Engineer: The target is a bacterial IS116/IS110/IS902 family transposase, possibly one domain of it: MRAALYMGALAAARWNPVIHAFYQRLCAVGKAKKVALTACMRKLLTLLNAMIKSRSPWEHNVASPS

The starting antibody Fv, numbered sequentially along each chain, is: VH: QVQLQQSGPRLVRPSQTLSLTCAISGDSITKSYIEWSWIRQSPSRGLEWLGRTFYDSSWHNEYAVSVKSRITVNPDTSRNQFTLQLNSVTPEDTALYYCARSDDLGKGDAFDYWGQGTLVTVSS VL: QSALTQPASVSGSPGQSITISCTGTSSDVDRMLLVTWYQQHPDKAPKVLLYYVSLRASGVSSRFSGSKSGNTASLTISGLQAEDQADYHCSSLVNGTYVVFGGGTKLTVL

Co-folded model of the target and the binder:
């Protein structure tokens, strides 16, 4: 587990409203903190990948809107 | 490829139980972080989320406040399907019913796969 | 009564940009943090366009974009085309758990 991503997940679970809500719901259904934080790391990676995919058409969207 | 196939009666009498089934292919009903919902659509209320079931060490259910006293969503692991039961129906429960999937680690509460829809009429 | 308010209809001509709003009440909606937009053609199930306010689903044209200001999310369609004529729905969460939908907006392309 990469320490920087894990520490990012800890911060996001406290202060990022999206990740915080996700973390809280996992704990409410009975997940241990470590399991919930690991899922938060996966969610952060998924969001980052989605943002990168969105940016692939970004220059097309900005340069040639129809 | 995930597909959701709905079945069930299209006509239900008032005061009876509305029962629909959603069969899942291309995905497991117990897959971690995947949630299985029922949603209905009518001209007067638009889209309305009714409830969901999901597996995490055990089965969990979450129901909309508007129907929580009448609804049950039941998973069936052996058939890879889940059902909607809505008790004590009235004509106001007439709607197009959908089952749908969401992925907590993907698009979150967004429903990325939908069944084909079942128009259920509640009438004498 | 829906916790999310959308205009009942919006219209535009081919090539124009249009915007559809979705406004949440502060007491019932989690500050519009997790907004999803759906497109629905007649006799079809809704299809995800945008999630988390502004992220496009796979295969969705870059003509669709999303934003948020305060308790109002906006879907913008640029370069309007005839095929964009459909119903558009927003959704969000209440108390981090309960999914709520807006009333829907019928887009007419003139």
């Amino acid at each position: 587990m990469r320490a920087a991503l894990y520490m990012g997940a800890l911060a996001a679970a406290r202060w990022n409203p999206v990740i915080h809500a996700f973390y809280q719901r996992l704990c409410a259904v009975g997940k241990a903190k470590k399991v919930a934080l690991t899922a938060c790391m996966r969610k952060l990676l998924t969001l980052l990948n989605a943002m990168i995919k969105s940016r692939s058409p970004w220059e097309h969207n900005v340069a040639s809107p129809s | 490829q995930v597909q959701l196939q709905q079945s069930g009666p299209r006509l239900v009498r008032p005061s009876q139980t509305l029962s629909l089934t959603c069969a899942i292919s291309g995905d497991s009903i117990t897959k971690s972080y995947i949630e299985w919902s029922w949603i209905r659509q009518s001209p007067s209320r638009g889209l309305e989320w009714l409830g969901r079931t999901f597996y995490d060490s055990s089965w969990h259910n979450e129901y909309a406040v508007s129907v929580k006293s009448r609804i049950t969503v039941n998973p069936d692991t052996s058939r890879n399907q889940f059902t909607l039961q809505l008790n004590s129906v009235t004509p106001e429960d007439t709607a197009l019913y959908y089952c749908a999937r969401s992925d907590d680690l993907g698009k979150g509460d967004a429903f990325d796969y939908w069944g084909q829809g079942t128009l259920v009429t509640v009438s004498s | 009564q829906s916790a999310l308010t959308q205009p009942a209809s919006v219209s535009g001509s081919p090539g124009q940009s249009i915007t559809i709003s979705c406004t949440g009440t502060s007491s019932d909606v989690d500050r519009m943090l997790l907004v999803t937009w759906y497109q629905q053609h007649p006799d079809k199930a809704p299809k995800v366009l945008l999630y988390y306010v502004s992220l496009r689903a796979s295969g969705v044209s870059s003509r669709f974009s999303g934003s948020k200001s305060g308790n109002t999310a906006s879907l913008t369609i640029s370069g309007l085309q005839a095929e964009d004529q459909a119903d558009y729905h927003c959704s969000s969460l209440v108390n981090g758990t309960y999914v709520v939908f807006g009333g829907g907006t019928k887009l007419t392309v003139l």

Analyst: All structures and outcomes here are predictions from a model, and none has been tested experimentally.

Engineer: The first trial is heavy-chain R52W. How does it compare with the start, our initial reference?

Analyst: It is inferior by the score. The arginine sits close to target R25, so removing a like charge might seem helpful, but with tryptophan the complex cannot be modelled reliably. The contacts do not explain why.

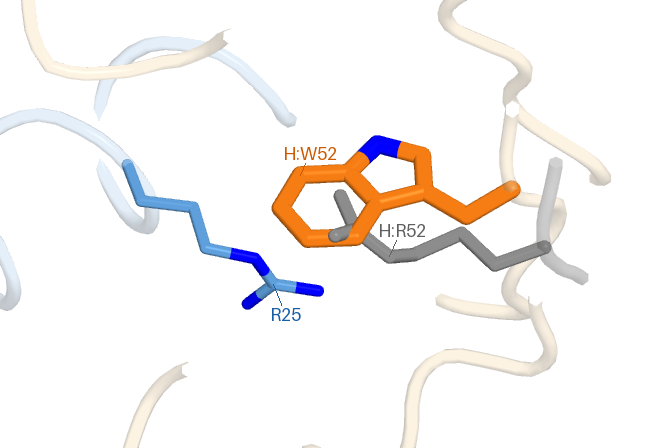
Heavy-chain R52W beside target R25, with the old side chain gray, the new one orange and the target blue. The close-ups each come from a single predicted structure, whose polar contacts are dashed; some don't hold up in repeat predictions, and the text doesn't count them.

Engineer: What about light-chain L33Y, in CDR-L1?

Analyst: It is far superior by the score and becomes the reference. Tyrosine rests against target P17, as leucine does, and an aromatic face may suit the proline ring better. Elsewhere, heavy-chain G106 gains a backbone hydrogen bond to target K43 and light-chain Y52 gains packing against target V18 and K43, while heavy-chain H60 leaves target V29. Part of the benefit may therefore be indirect.

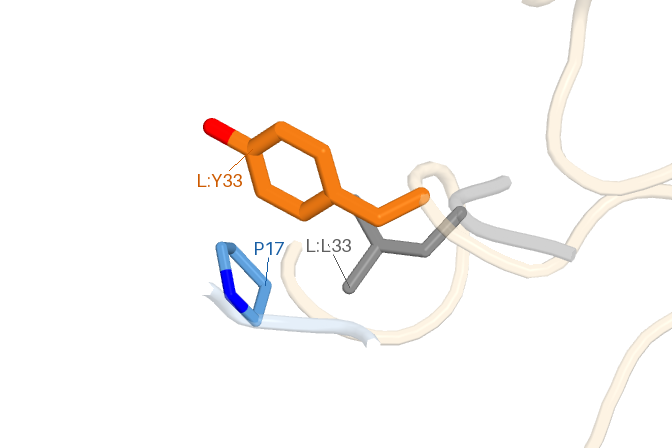
Light-chain L33Y with target P17.

Engineer: How does heavy-chain Y33P fare in CDR-H1?

Analyst: By the score it is far inferior. In the reference, this tyrosine lies against target L26, K31 and A39, and the proline variant has no dependable pose. Proline probably cannot cover that patch and may also distort the loop.

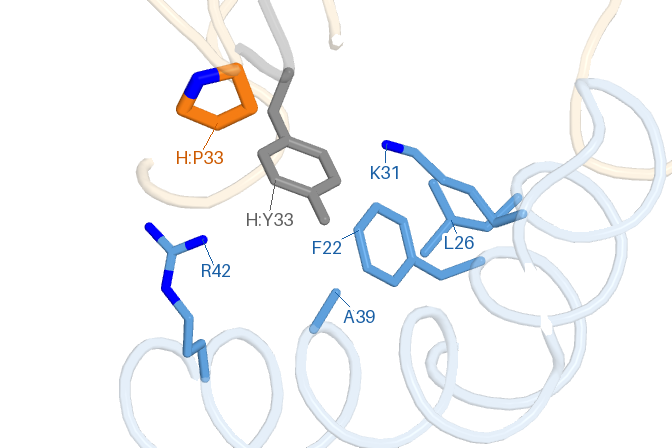
Heavy-chain Y33P with target F22, L26, K31, A39 and R42.

Engineer: And heavy-chain G108F, in CDR-H3?

Analyst: That edit is also far inferior by the score. Glycine only grazes target K43, and with phenylalanine the antibody's placement becomes uncertain. There may be no room for a ring, or the loop may need glycine's backbone freedom.

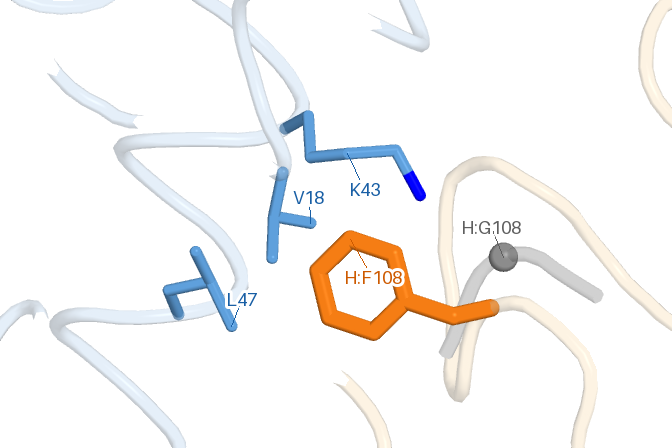
Heavy-chain G108F with target V18, K43 and L47.

Engineer: What does light-chain Y52S do in CDR-L2?

Analyst: It makes the design far inferior by the score. The tyrosine presses against target V18, K43 and L47 and also hydrogen-bonds to K43. No trustworthy arrangement emerges with serine, which keeps a hydroxyl but presumably lacks the reach and surface to do the same work.

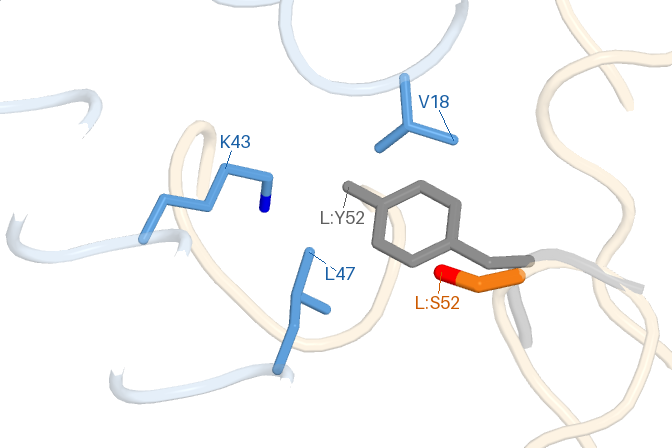
Light-chain Y52S laid onto the reference pose, with target V18, K43 and L47.

Engineer: How does heavy-chain L105S, in CDR-H3, compare?

Analyst: It is far inferior to the reference by the score. Leucine nestles against target F22 and R42, whereas the serine variant cannot be placed with confidence. A small polar group is probably a poor partner for a phenyl ring and the hydrocarbon part of an arginine.

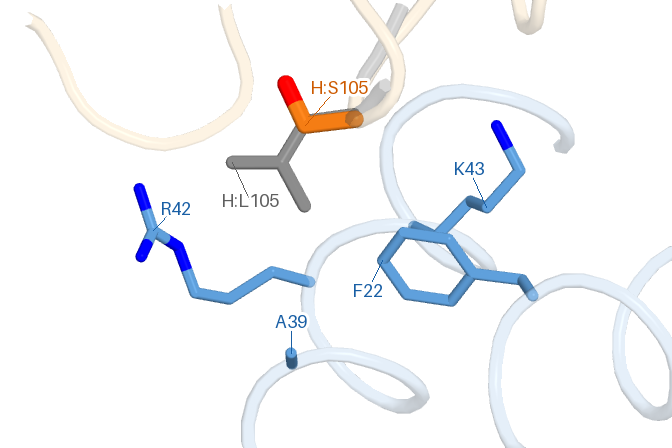
Heavy-chain L105S laid onto the reference pose, with target F22, A39, R42 and K43.

Engineer: Next is a framework edit, light-chain Y51F. What happens?

Analyst: The result is inferior by the score. Tyrosine just brushes target A50, while phenylalanine makes fuller contact with it, so the direct contacts do not account for the decline. The missing hydroxyl may have a role within the antibody.

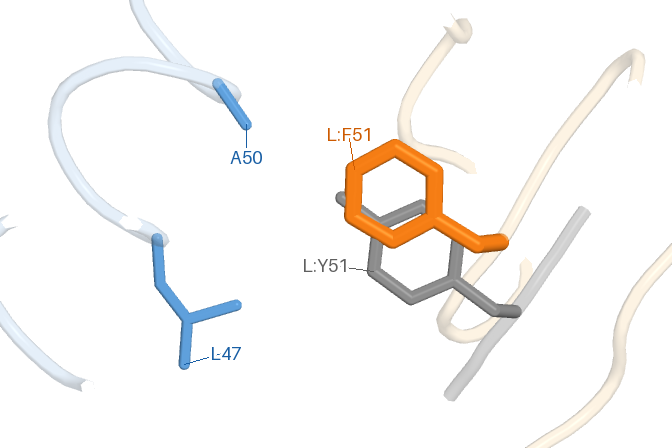
Light-chain Y51F with target L47 and A50.

Engineer: What about light-chain Y52G?

Analyst: Glycine is far inferior by the score and yields no reliable complex. It removes the side chain that meets target V18, K43 and L47, including the hydroxyl. As with serine, the likely problem is that nothing replaces those interactions.

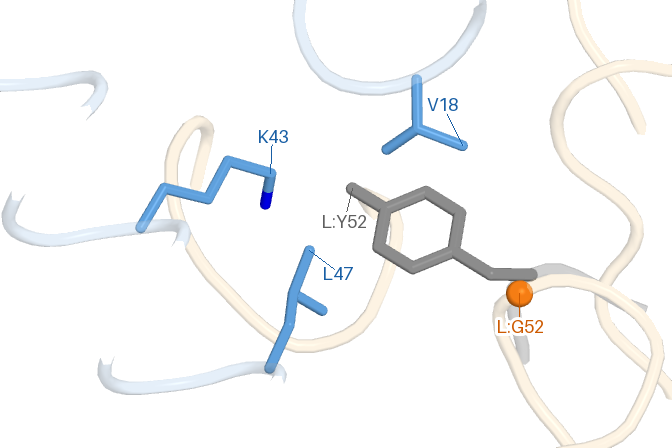
Light-chain Y52G laid onto the reference pose, with target V18, K43 and L47.

Engineer: How does heavy-chain G106D turn out in CDR-H3?

Analyst: It is superior by the score and joins light-chain L33Y in the reference. Both glycine and aspartate make a backbone hydrogen bond to target K43, so no new contact explains the gain. A negative charge near lysine may help, or aspartate may restrain the loop, but no salt bridge is predicted.

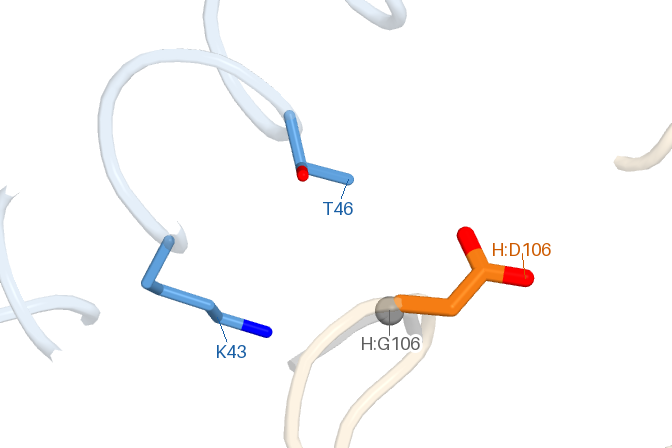
Heavy-chain G106D with target K43 and T46.

Engineer: In the same loop, what does heavy-chain D104Y do?

Analyst: It comes out about level by the score, so the reference stays. Aspartate touches target F22, forms a salt bridge with R25 and hydrogen-bonds to K43 through its own backbone. Tyrosine keeps the F22 and K43 contacts but trades the bridge for packing against R25 and a hydrogen bond to the backbone of target A21. Heavy-chain L105 also gains a backbone hydrogen bond to K43. The gains and losses appear to cancel.

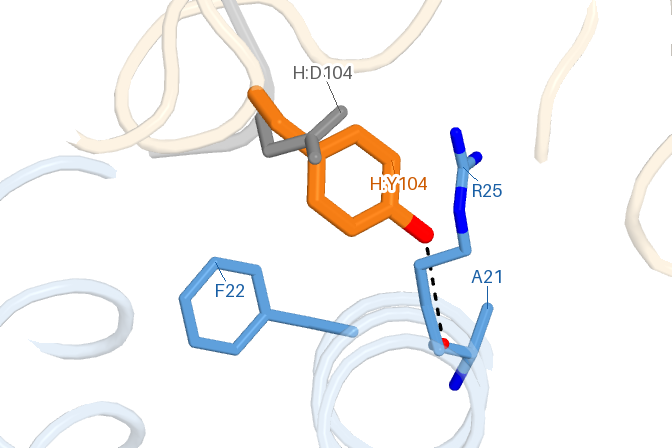
Heavy-chain D104Y with target A21, F22 and R25.

Engineer: And light-chain Y51I?

Analyst: Isoleucine is far inferior by the score. Although the tyrosine scarcely reaches target A50, this replacement leaves the pose unresolved. Phenylalanine's milder penalty suggests that the ring matters, perhaps as support for the neighbouring loop.

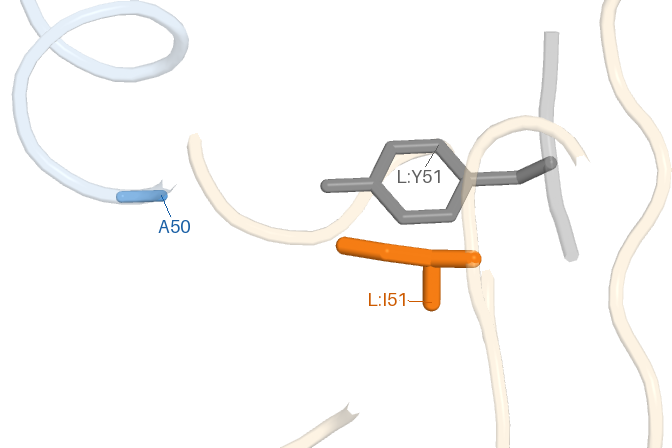
Light-chain Y51I with target A50.

Engineer: What comes of light-chain T97I, in CDR-L3?

Analyst: The score is essentially unchanged, and the edit is not kept. Threonine skims target R25, and isoleucine has no consistent contact with the target. This side chain seems peripheral to the interface.

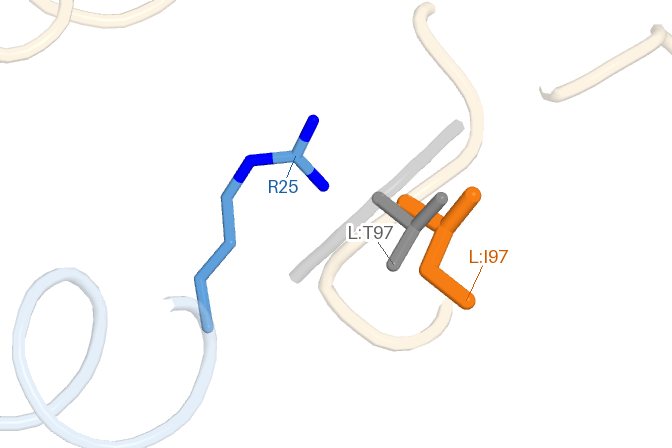
Light-chain T97I with target R25.

Engineer: How does light-chain Y52W fare?

Analyst: By the score, it is far inferior. Tyrosine's fit against target V18, K43 and L47 gives way to an uncertain pose. Tryptophan is aromatic too, but it is bulkier and lacks the hydroxyl. Taken with serine and glycine, this suggests that the site needs tyrosine's particular shape and hydrogen bonding.

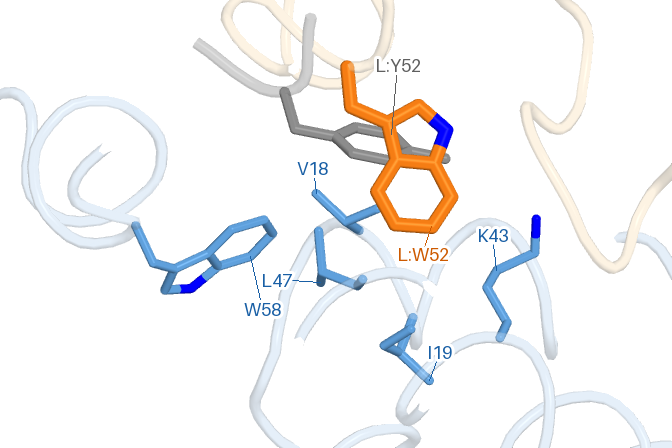
Light-chain Y52W with target V18, I19, K43, L47 and W58.

Engineer: What about light-chain L34Y, in CDR-L1?

Analyst: That variant is inferior by the score. Tyrosine retains leucine's contact with target V18 and adds a hydrogen bond to the backbone of target P17, while light-chain R56 comes against target S54. However, target K43 loses its hydrogen bond with the heavy-chain D106 backbone and its packing with light-chain Y52. The larger residue may shift the interface at the expense of more valuable contacts.

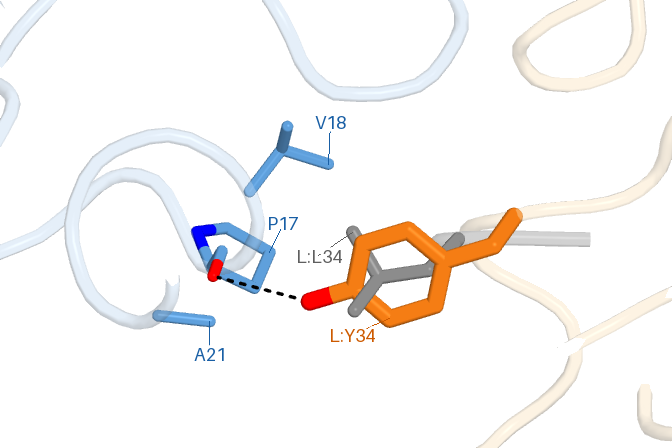
Light-chain L34Y with target P17, V18 and A21.

Engineer: How does heavy-chain R52Y compare, in CDR-H2?

Analyst: It ranks as inferior by the score. The like charge near target R25 disappears, but tyrosine finds no lasting target contact, and heavy-chain E62 loses its salt bridge to R25. The arginine may help organize the surrounding side chains, which would also fit the tryptophan result.

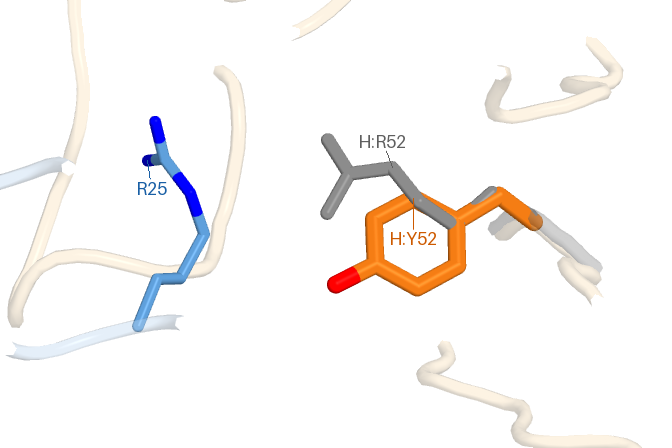
Heavy-chain R52Y with target R25.

Engineer: What happens with heavy-chain D104L?

Analyst: Leucine is superior by the score and is carried into the reference. It gives up the salt bridge to target R25 while keeping the packing against target F22 and the backbone hydrogen bond to target K43. A nonpolar side chain probably suits F22 better than a carboxylate, which is costly to bury. Tyrosine's tie suggests that size or shape matters as well.

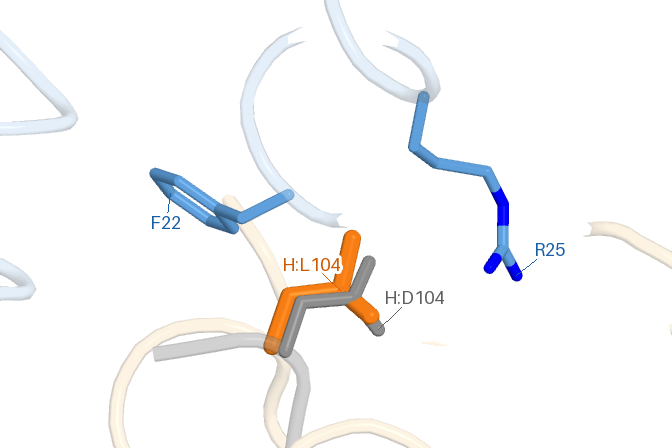
Heavy-chain D104L with target F22 and R25.

Engineer: And heavy-chain E35Q, in CDR-H1?

Analyst: It roughly matches the reference by the score and is not adopted. Glutamate's salt bridge to target R25 becomes a glancing contact, and heavy-chain E62 loses its bridge too. In possible compensation, light-chain G96 gains a backbone hydrogen bond to R25 and heavy-chain D56 settles against target K31. Losing the E62 bridge is thus not always costly.

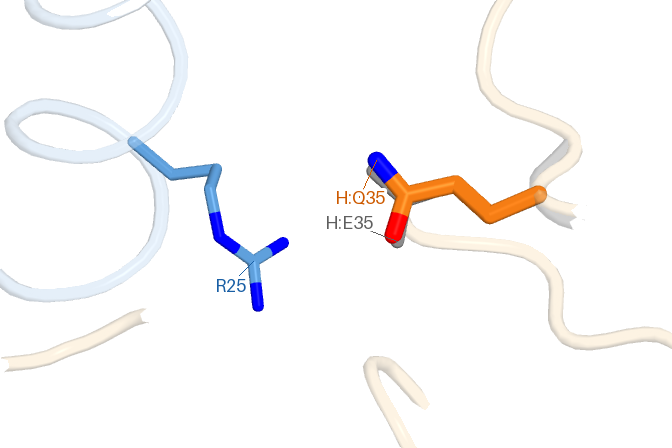
Heavy-chain E35Q with target R25.

Engineer: What does heavy-chain R52E do?

Analyst: It proves far inferior by the score. Reversing the charge beside target R25 might promise a salt bridge, yet no credible pose results. Another acid near heavy-chain E35 and E62 may upset the local charge balance. All the replacements here fit a supporting role for arginine, though the target contacts cannot establish it.

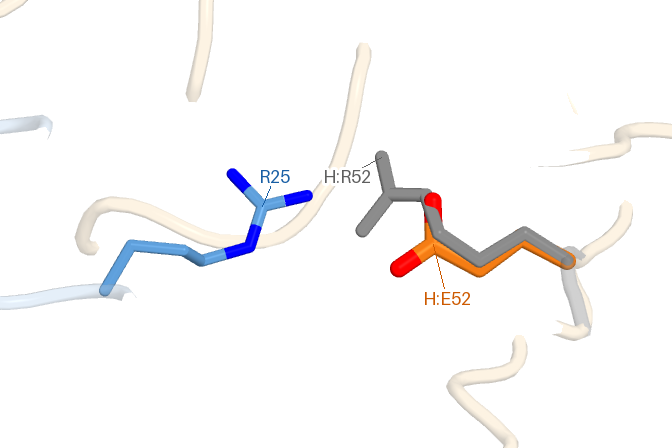
Heavy-chain R52E laid onto the reference pose, with target R25.

Engineer: Which design ranks highest overall?

Analyst: The one carrying light-chain L33Y with heavy-chain G106D and D104L. It is far superior to the start by the score, and its interface is predicted with confidence: VH: QVQLQQSGPRLVRPSQTLSLTCAISGDSITKSYIEWSWIRQSPSRGLEWLGRTFYDSSWHNEYAVSVKSRITVNPDTSRNQFTLQLNSVTPEDTALYYCARSDLLDKGDAFDYWGQGTLVTVSS VL: QSALTQPASVSGSPGQSITISCTGTSSDVDRMYLVTWYQQHPDKAPKVLLYYVSLRASGVSSRFSGSKSGNTASLTISGLQAEDQADYHCSSLVNGTYVVFGGGTKLTVL

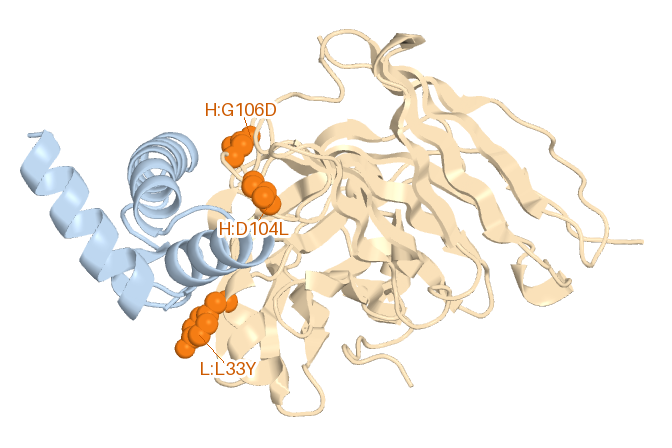
The whole final complex, with the target pale blue, the binder pale orange and the side chains that differ from the start as orange spheres.

Engineer: What does this target want from a binder?

Analyst: The predictions favor nonpolar and aromatic cover around target F22, supplied by heavy-chain Y33, L104 and L105. On the light chain, they favor Y33 against target P17, where it also reaches target P65 and S66 in the final design, L34 against target V18, and Y52 across target V18, K43 and L47.

Among polar contacts, they favor hydrogen bonds to target K43 from light-chain Y52 and the CDR-H3 backbone, with aspartate preferred over glycine at heavy-chain 106. Heavy-chain D56 pairs with target K31, and heavy-chain E35, E62 and D109 pair with target R25, although not every bridge to R25 appears necessary.

They disfavor proline at heavy-chain 33, serine at heavy-chain 105, and a bulky ring at heavy-chain 108 or light-chain 34. They also favor keeping light-chain Y51, light-chain Y52 and heavy-chain R52 over every replacement tried, even where the direct contact looks marginal or repulsive.